The starting design was an 87-residue minibinder of three helices, set against an endonuclease from Cyanobacteriota. Every structure and outcome described here came from computational prediction, and none was tested in the lab.

Target: MNNPVTVAFGGTQDLTPLPPKLNEFDLAVNTLCGEPGTVVTPANFKATLNQFPDVVASIKKKVGGSIRPGRTSDSEFLDDLTNLWFTAHGFDHVFCGEPSDKNIGGLHYVGRYLDLQNRGLAGLLASSTSKAEIEPGAIYTLGVIMLVGDRQVQAPIKGYGYTLNAQDILELATQTYKNNPNSDTITKACLLNVTDDQKTFNTVFVAKNNGIRTFYPDATPDSEKTPKCKG

Starting binder: GSREEAEAFFREVARYIRDILGFFRRTGSLDLLPDLLHVISQSRRYLRAVYGPRAREFVEELNRMEEEVYRLDEEQMRRLRREERRR

Co-folded model of the target and the binder:
């Protein structure tokens, strides 16, 4: 009842509240991601973003005009944005998902899950009891099953920030990287507090190798080992 | 929610975590490390939200697993740094 999305493959129940509608940029991100298992190239990412200059301008404004000091032209910004999201494979991980024989890597963008579910390529993992509304209107968990060709892969639990569209994630994580850079090969994580649609929740931001590695909605541990992000 | 339900969920997640850790131990690859942290993080939040104190022992075990993940990450990075300096 709460989610009118047509459900196929492996599951029948929607999450509540209603998922965000996919806007034109969300659809373009899903086209860019392609079939499950596709590895997105930096060139295709740039080509997609060049079709959405208002989105790029919004990201640029959010981060104060540049990623690297002095590089303020639109082309320099887009190059730096692309490098940031691809040097640690963060775009594929966060937005598209990285399926393997044992695991569904990333897949932290709810718009991708919804697109795949609508196409019958992903859905609720029926054997998992993890479907729940953890933070009403903001954070939901569920088990996920995904088709990669004829193969089924699964994860017993994924958490989604239900209000975050593709542009939101790009803006938030890019700004967070600028405030919390990491050139080290050692993975560094921090907790970012986010307010979106009048809901406040934590996210985990992870960087390494001069790039964004992952970004997902909160599930802060009791034995907190992750510091707050700066800014 | 009952403790038995929390335990069944925890056992499912623990198998998944052990499979990923097994892959790390065999290959030395840290590519799946963020996914371990995500699964642990989400499972802890789910167990606390739905089962509360009844899931305490499972949350504590997830905390121990997370500590081991961070320890393995640090050990592997120190080894890679030593190898890099020798070249």
């Amino acid at each position: 009842m709460n989610n009118p999305v047509t459900v196929a493959f492996g599951g029948t129940q929607d999450l509540t509240p209603l998922p965000p509608k996919l806007n034109e940029f969300d659809l373009a991100v899903n086209t860019l991601c392609g079939e499950p298992g596709t590895v997105v190239t930096p060139a295709n990412f740039k080509a997609t973003l060049n079709q959405f200059p208002d989105v790029v301008a919004s990201i640029k404004k959010k981060v104060g005009g540049s990623i690297r000091p002095g590089r303020t032209s639109d082309s320099e910004f887009l190059d730096d944005l692309t490098n940031l999201w691809f040097t640690a494979h963060g775009f594929d991980h966060v937005f598209c998902g990285e399926p393997s024989d044992k695991n569904i890597g990333g897949l932290h963008y709810v718009g991708r899950y919804l697109d795949l579910q609508n196409r019958g390529l992903a859905g609720l993992l029926a054997s998992s009891t993890s479907k729940a509304e953890i933070e009403p209107g903001a954070i939901y968990t569920l088990g996920v099953i995904m088709l990669v060709g004829d193969r089924q892969v699964q994860a017993p639990i994924k958490g989604y920030g239900y209000t975050l569209n593709a542009q939101d994630i790009l803006e938030l994580a890019t700004q967070t990287y600028k405030n919390n850079p990491n050139s080290d090969t050692i993975t560094k994580a921090c907790l970012l507090n986010v307010t979106d649609d009048q809901k406040t929740f934590n996210t985990v931001f992870v960087a390494k190798n001069n790039g964004i590695r992952t970004f997902y909605p909160d599930a802060t541990p009791d034995s907190e080992k992750t510091p707050k992000c700066k800014g | 929610g009952s403790r038995e339900e929390a335990e069944a969920f925890f056992r499912e997640v623990a198998r998944y975590i052990r499979d990923i850790l097994g892959f790390f131990r065999r290959t030395g690859s840290l590519d799946l490390l963020p996914d371990l942290l995500h699964v642990i993080s989400q499972s802890r939040r789910y167990l606390r939200a739905v089962y509360g104190p009844r899931a305490r022992e499972f949350v504590e075990e997830l905390n121990r697993m997370e500590e081991e993940v961070y320890r393995l990450d640090e050990e592997q990075m120190r080894r890679l740094r030593r190898e890099e300096r020798r070249r």

The binder's second helix made most of the contacts: D35 hydrogen-bonded to target N103 and G106, H38 lay against H108 and Y216, and Q42 and Y46 met I157. Its first helix covered target P156 and N103, while its third reached I186 and K225. Each variant was compared with the parent, meaning the best design up to that point.

Predicted engagement of the target by the E12->L/E66->D variant intensified. Leucine kept the glutamate's contact with target P156 and added S128, while D66 only grazed K225. A nonpolar side chain plausibly suited the proline ring better than a charged one, though neither substitution was tested alone. Both were carried forward.

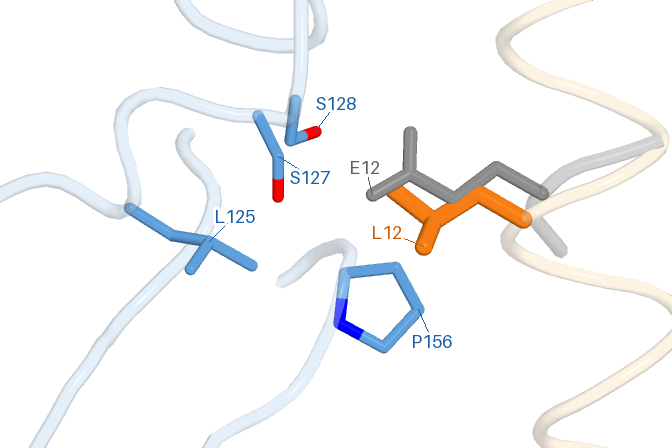
E12->L beside target S127, S128 and P156, with the old side chain in gray, the new one in orange and target residues in blue. In every panel, a dashed line is a polar contact in that particular model; a bond that most other predictions lack is treated as absent in the text.

Under Q42->D, the predicted affinity moved sharply downward. Glutamine had rested on target I157 and G159 and hydrogen-bonded to the P217 backbone. Aspartate traded that bond for one to the G159 backbone, which binder H38 lost. Putting a short, negative side chain between I157 and the acidic D218 was probably costly.

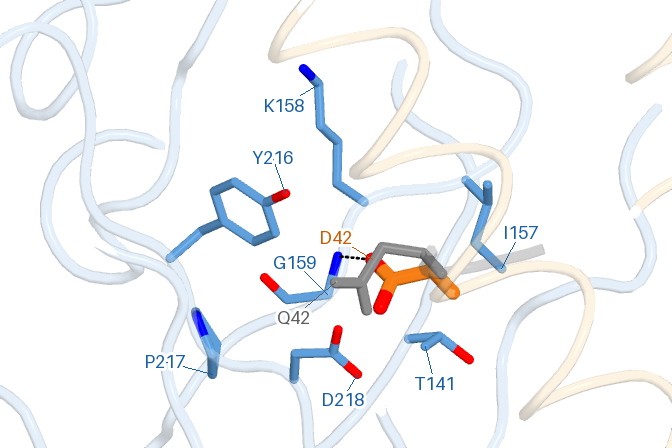
Q42->D among target T141, I157, G159, P217 and D218.

With D35->T, the binder was expected to bind equally well. Aspartate had hydrogen-bonded to target H93, N103 and the G106 backbone, whereas threonine only brushed this region. Those bonds apparently earned little, perhaps because an aspartate also pays to shed its water. The parent stayed.

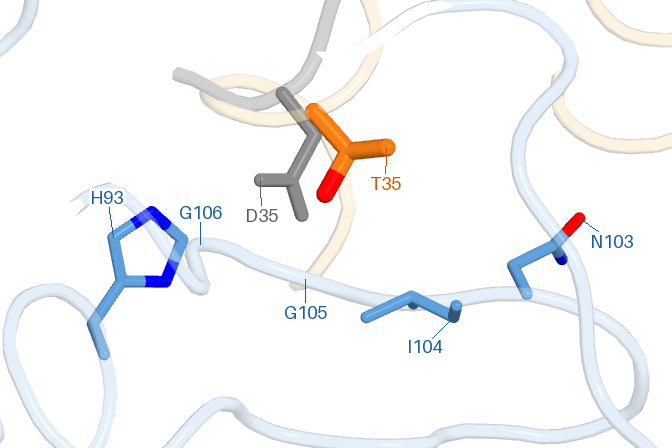
D35->T near target H93, N103, G105 and G106.

Under F9->M/R44->Y/N63->D, modelled binding was much worse. Methionine kept the phenylalanine's contact with target I157 but lost S130. Position 44 had no lasting contact either way, and position 63 gave up a faint one with K225. The third helix also lost its links from E67 to target K225 and from Y70 to T226. The blame could not be assigned to one substitution.

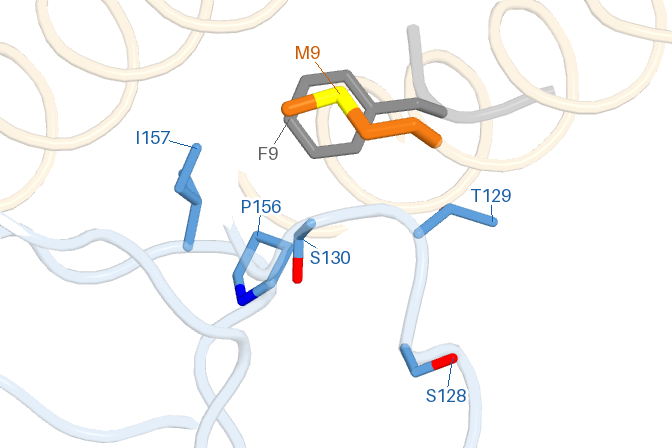
F9->M beside target S130, P156 and I157.

P34->D/D35->Q left the predicted interaction essentially alone. D34 formed a salt bridge with target R213, which the proline had simply leaned on. Q35 kept a hydrogen bond to N103 but lost those to H93 and G106. Gains and losses may have cancelled, and the pair was not kept.

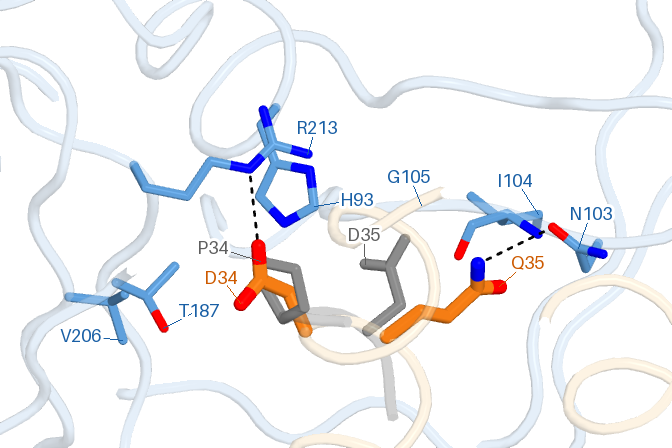
P34->D and D35->Q with target H93, N103, G105 and R213.

The M77->T variant engaged the target more strongly in the prediction. Both side chains lay against target I186, so the local contacts did not explain the gain. Farther away, binder R45 picked up a salt bridge with target D218, while binder D31 lost one with K208. This variant became the parent.

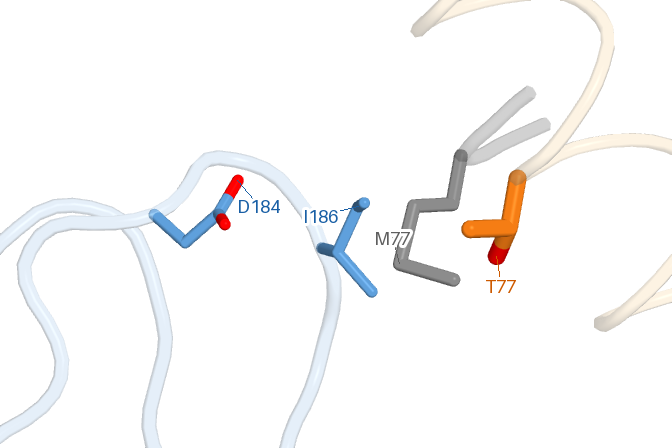
M77->T next to target D184 and I186.

Under P34->W/R45->W, the computed affinity hardly moved. W34 extended the proline's contact with target T214 across A189, V204 and V206, and hydrogen-bonded to T187. W45 lay along A132, E133, I134 and A219 but gave up the arginine's salt bridge with D218. Covering more surface brought no net benefit, and the parent stood.

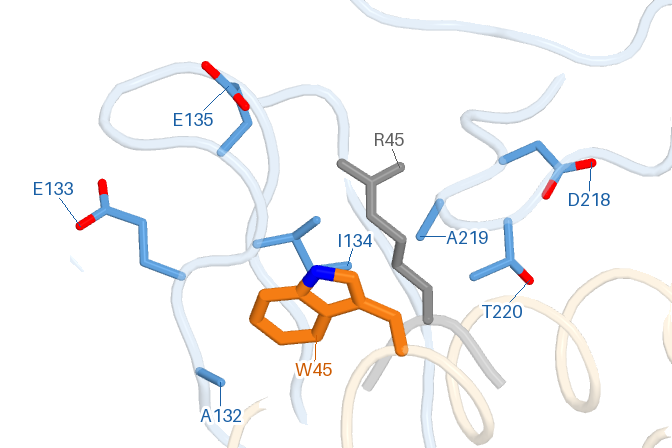
R45->W beside target A132, E133, I134, D218 and A219.

Given N63->I/E67->L, the binder was predicted to bind worse. Isoleucine lost the asparagine's light touch on target D222. Leucine pressed against K225, which the glutamate had only skimmed in this parent, and binder R45 lost its bridge to D218. Two greasy side chains may have been a poor match for this charged loop.

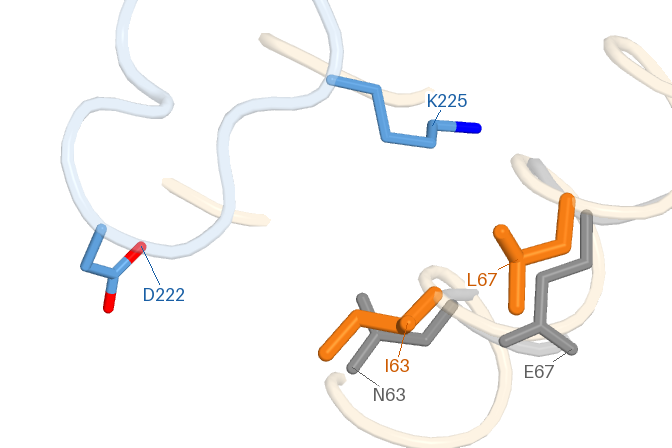
N63->I and E67->L facing target D222 and K225.

Under Q42->M/S43->A, predicted binding was better. Methionine surrendered the glutamine's hydrogen bond to the target P217 backbone, but kept I157 and G159 and also reached I134, T141, D218 and A219. Binder H38 took over the bond to P217. Position 43 just grazed I157 before and after. A flexible, nonpolar chain filling this pocket was the likelier explanation, though it was not isolated. Both substitutions joined the parent.

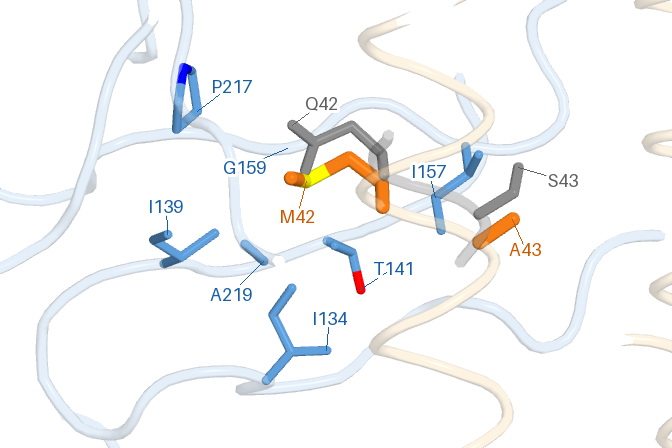
Q42->M and S43->A with target I134, T141, I157, G159 and A219.

The thing to know about H38->Y/R45->K was that it greatly weakened the modelled interaction. Histidine had hydrogen-bonded to the target backbone at both G159 and P217, and tyrosine kept only the first bond. Lysine shifted from the arginine's partners, I134 and E135, toward D218 and T220. Binder S41 also lost its bonds to the A219 and T220 backbone. The larger ring may have unsettled a close fit, but the lysine could also have contributed.

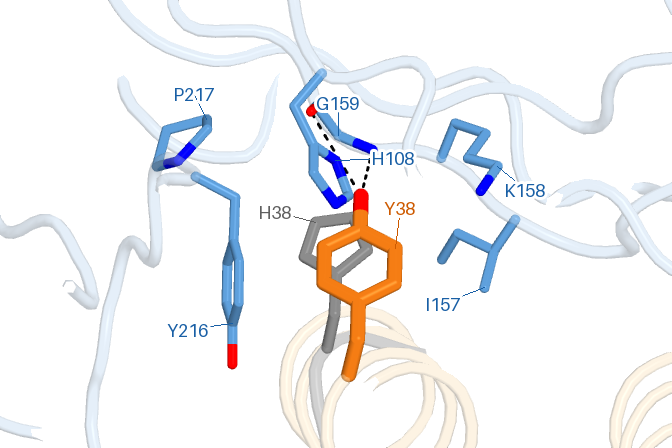
H38->Y among target H108, K158, G159, Y216 and P217.

Predicted engagement by the D19->Q/D35->Y variant waned severely. In the parent, D19 had lain against target K102, and D35 had sat on G105, bonded to H93 and G106. The variant could not be placed reliably on the target, so its contacts were unknown. Since threonine and glutamine had been tolerated at 35, tyrosine may have been too bulky, although D19->Q could not be cleared.

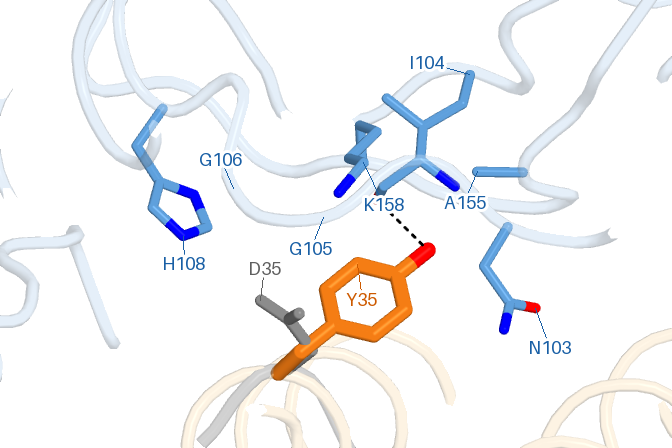
D35->Y beside target N103, G105, G106 and H108.

Under Y70->F, the expected affinity moved downward. The ring still rested on target K225, but removing the hydroxyl removed the hydrogen bond to T226. Binder H38 and S41 also lost bonds to the target backbone. That one hydroxyl seemed to help hold the binder in position, and the tyrosine stayed.

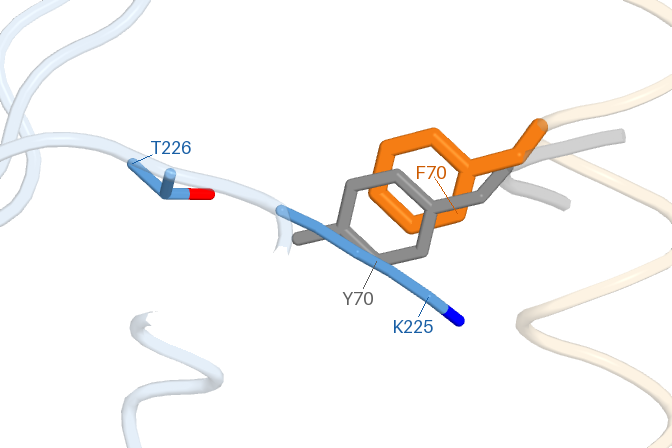
Y70->F next to target K225 and T226.

Once F23->M/P34->Y/R48->Q was made, the binder was predicted to bind better. M23 settled on target N103, where phenylalanine had made no lasting contact. Y34 exchanged the proline's contact with T214 for T187, A189 and V206, a largely nonpolar strand surface suited to a flat ring. Q48 lost only a faint touch on T220. Tryptophan had covered a similar patch without a net gain, so the credit could not go to position 34 alone. All three were carried forward.

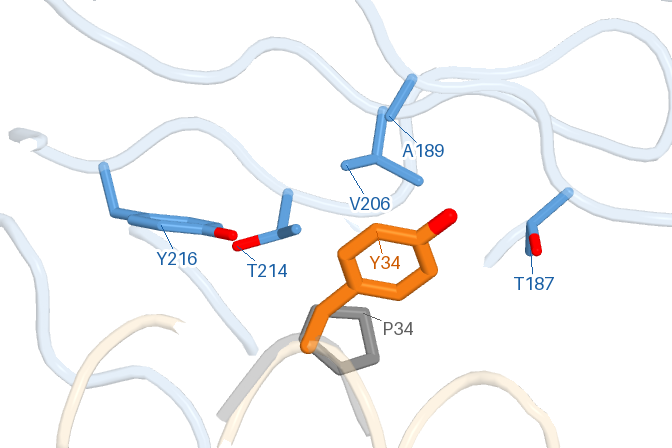
P34->Y over target T187, A189, V206 and T214.

Under D31->E, computed binding was about the same. Aspartate had formed salt bridges with target K208 and R213. The longer glutamate touched both but bridged only K208. Either acid appeared to suit this positive patch, and D31 remained.

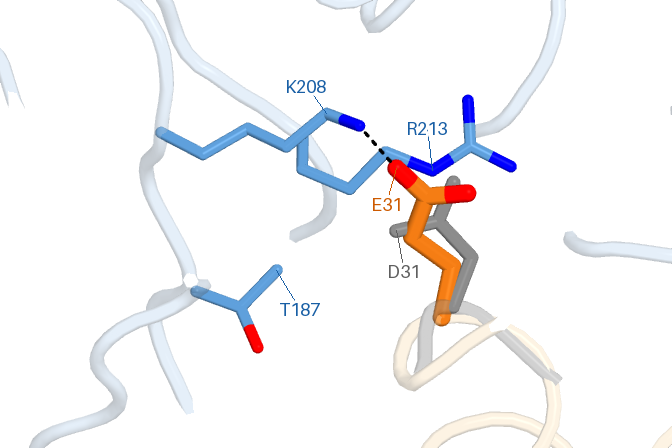
D31->E facing target K208 and R213.

V13->T/R81->K made no appreciable difference to the predicted interaction. Threonine, similar in shape to valine, kept the contact with target P156. Lysine stayed on I186 but lost the arginine's salt bridge with D184, suggesting that this bridge mattered little. Neither was adopted.

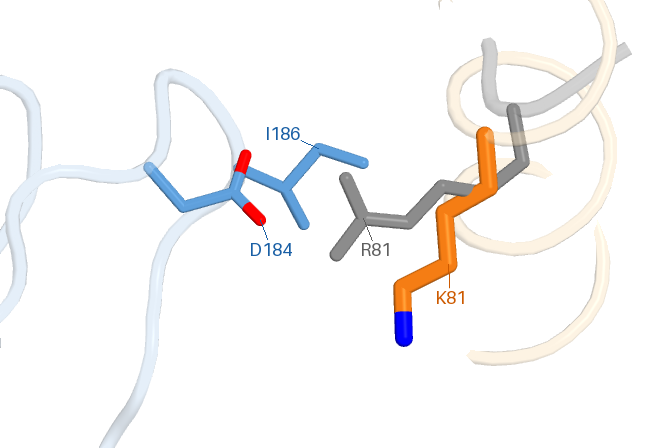
R81->K beside target D184 and I186.

Modelled engagement by the L12->I/V13->R/I20->E variant fell steeply. I12 only brushed target S127, where leucine had sat firmly. R13 stayed on P156 and added hydrogen bonds to its backbone, S128 and S130, and E20 replaced the isoleucine's packing on N103 with a hydrogen bond. Meanwhile binder Y16 lost its bonds to N103 and I104 and its contact with A155. The new charges may have cost more, in lost water and in disturbing Y16, than their bonds returned.

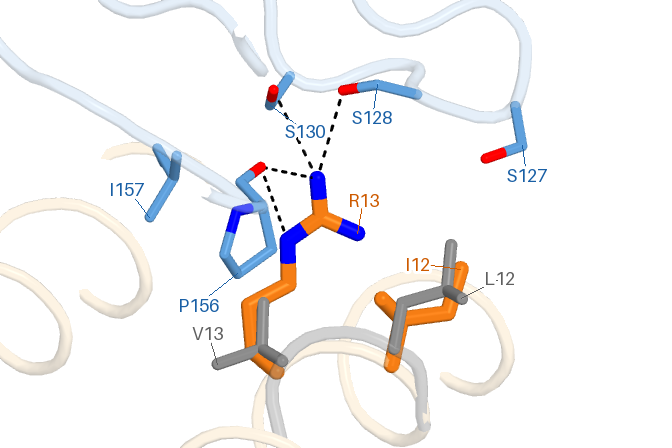
L12->I and V13->R with target S127, S128, S130 and P156.

The best design was the F23->M/P34->Y/R48->Q variant, which also carried E12->L/E66->D, M77->T and Q42->M/S43->A. It was predicted to bind far better than the starting design, with a confidently modelled interface.

Final binder: GSREEAEAFFRLVARYIRDILGMFRRTGSLDLLYDLLHVISMARRYLQAVYGPRAREFVEELNRMDEEVYRLDEEQTRRLRREERRR

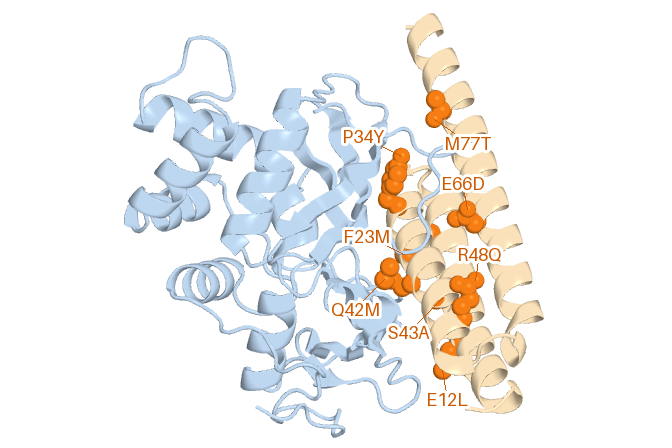
The final complex, with the target in pale blue, the binder in pale orange and side chains that differ from the start as orange spheres.

The predictions favored an interface centered on the binder's second helix: methionine at 42 in the pocket lined by target I134, T141 and I157, histidine at 38 bonded to the G159 and P217 backbone, and S41 bonded to the loop around A219. Tyrosine at 34 over target A189 and V206 belonged to the best combination, and either acid served at 31. On the first helix, they favored uncharged side chains at 9, 12, 13, 20 and 23, with Y16 seated between target N103 and P156. On the third, they preferred threonine to methionine at 77, and tyrosine at 70 for its bond to target T226.

The clearest things to avoid were aspartate at 42 and losing the hydroxyl at 70. With less certainty, since they came in combinations, the predictions also disfavored tyrosine at 35 or 38, charges at 13 and 20, and greasy residues at 63 and 67. Extra hydrogen bonds or salt bridges were no guarantee of better predicted binding.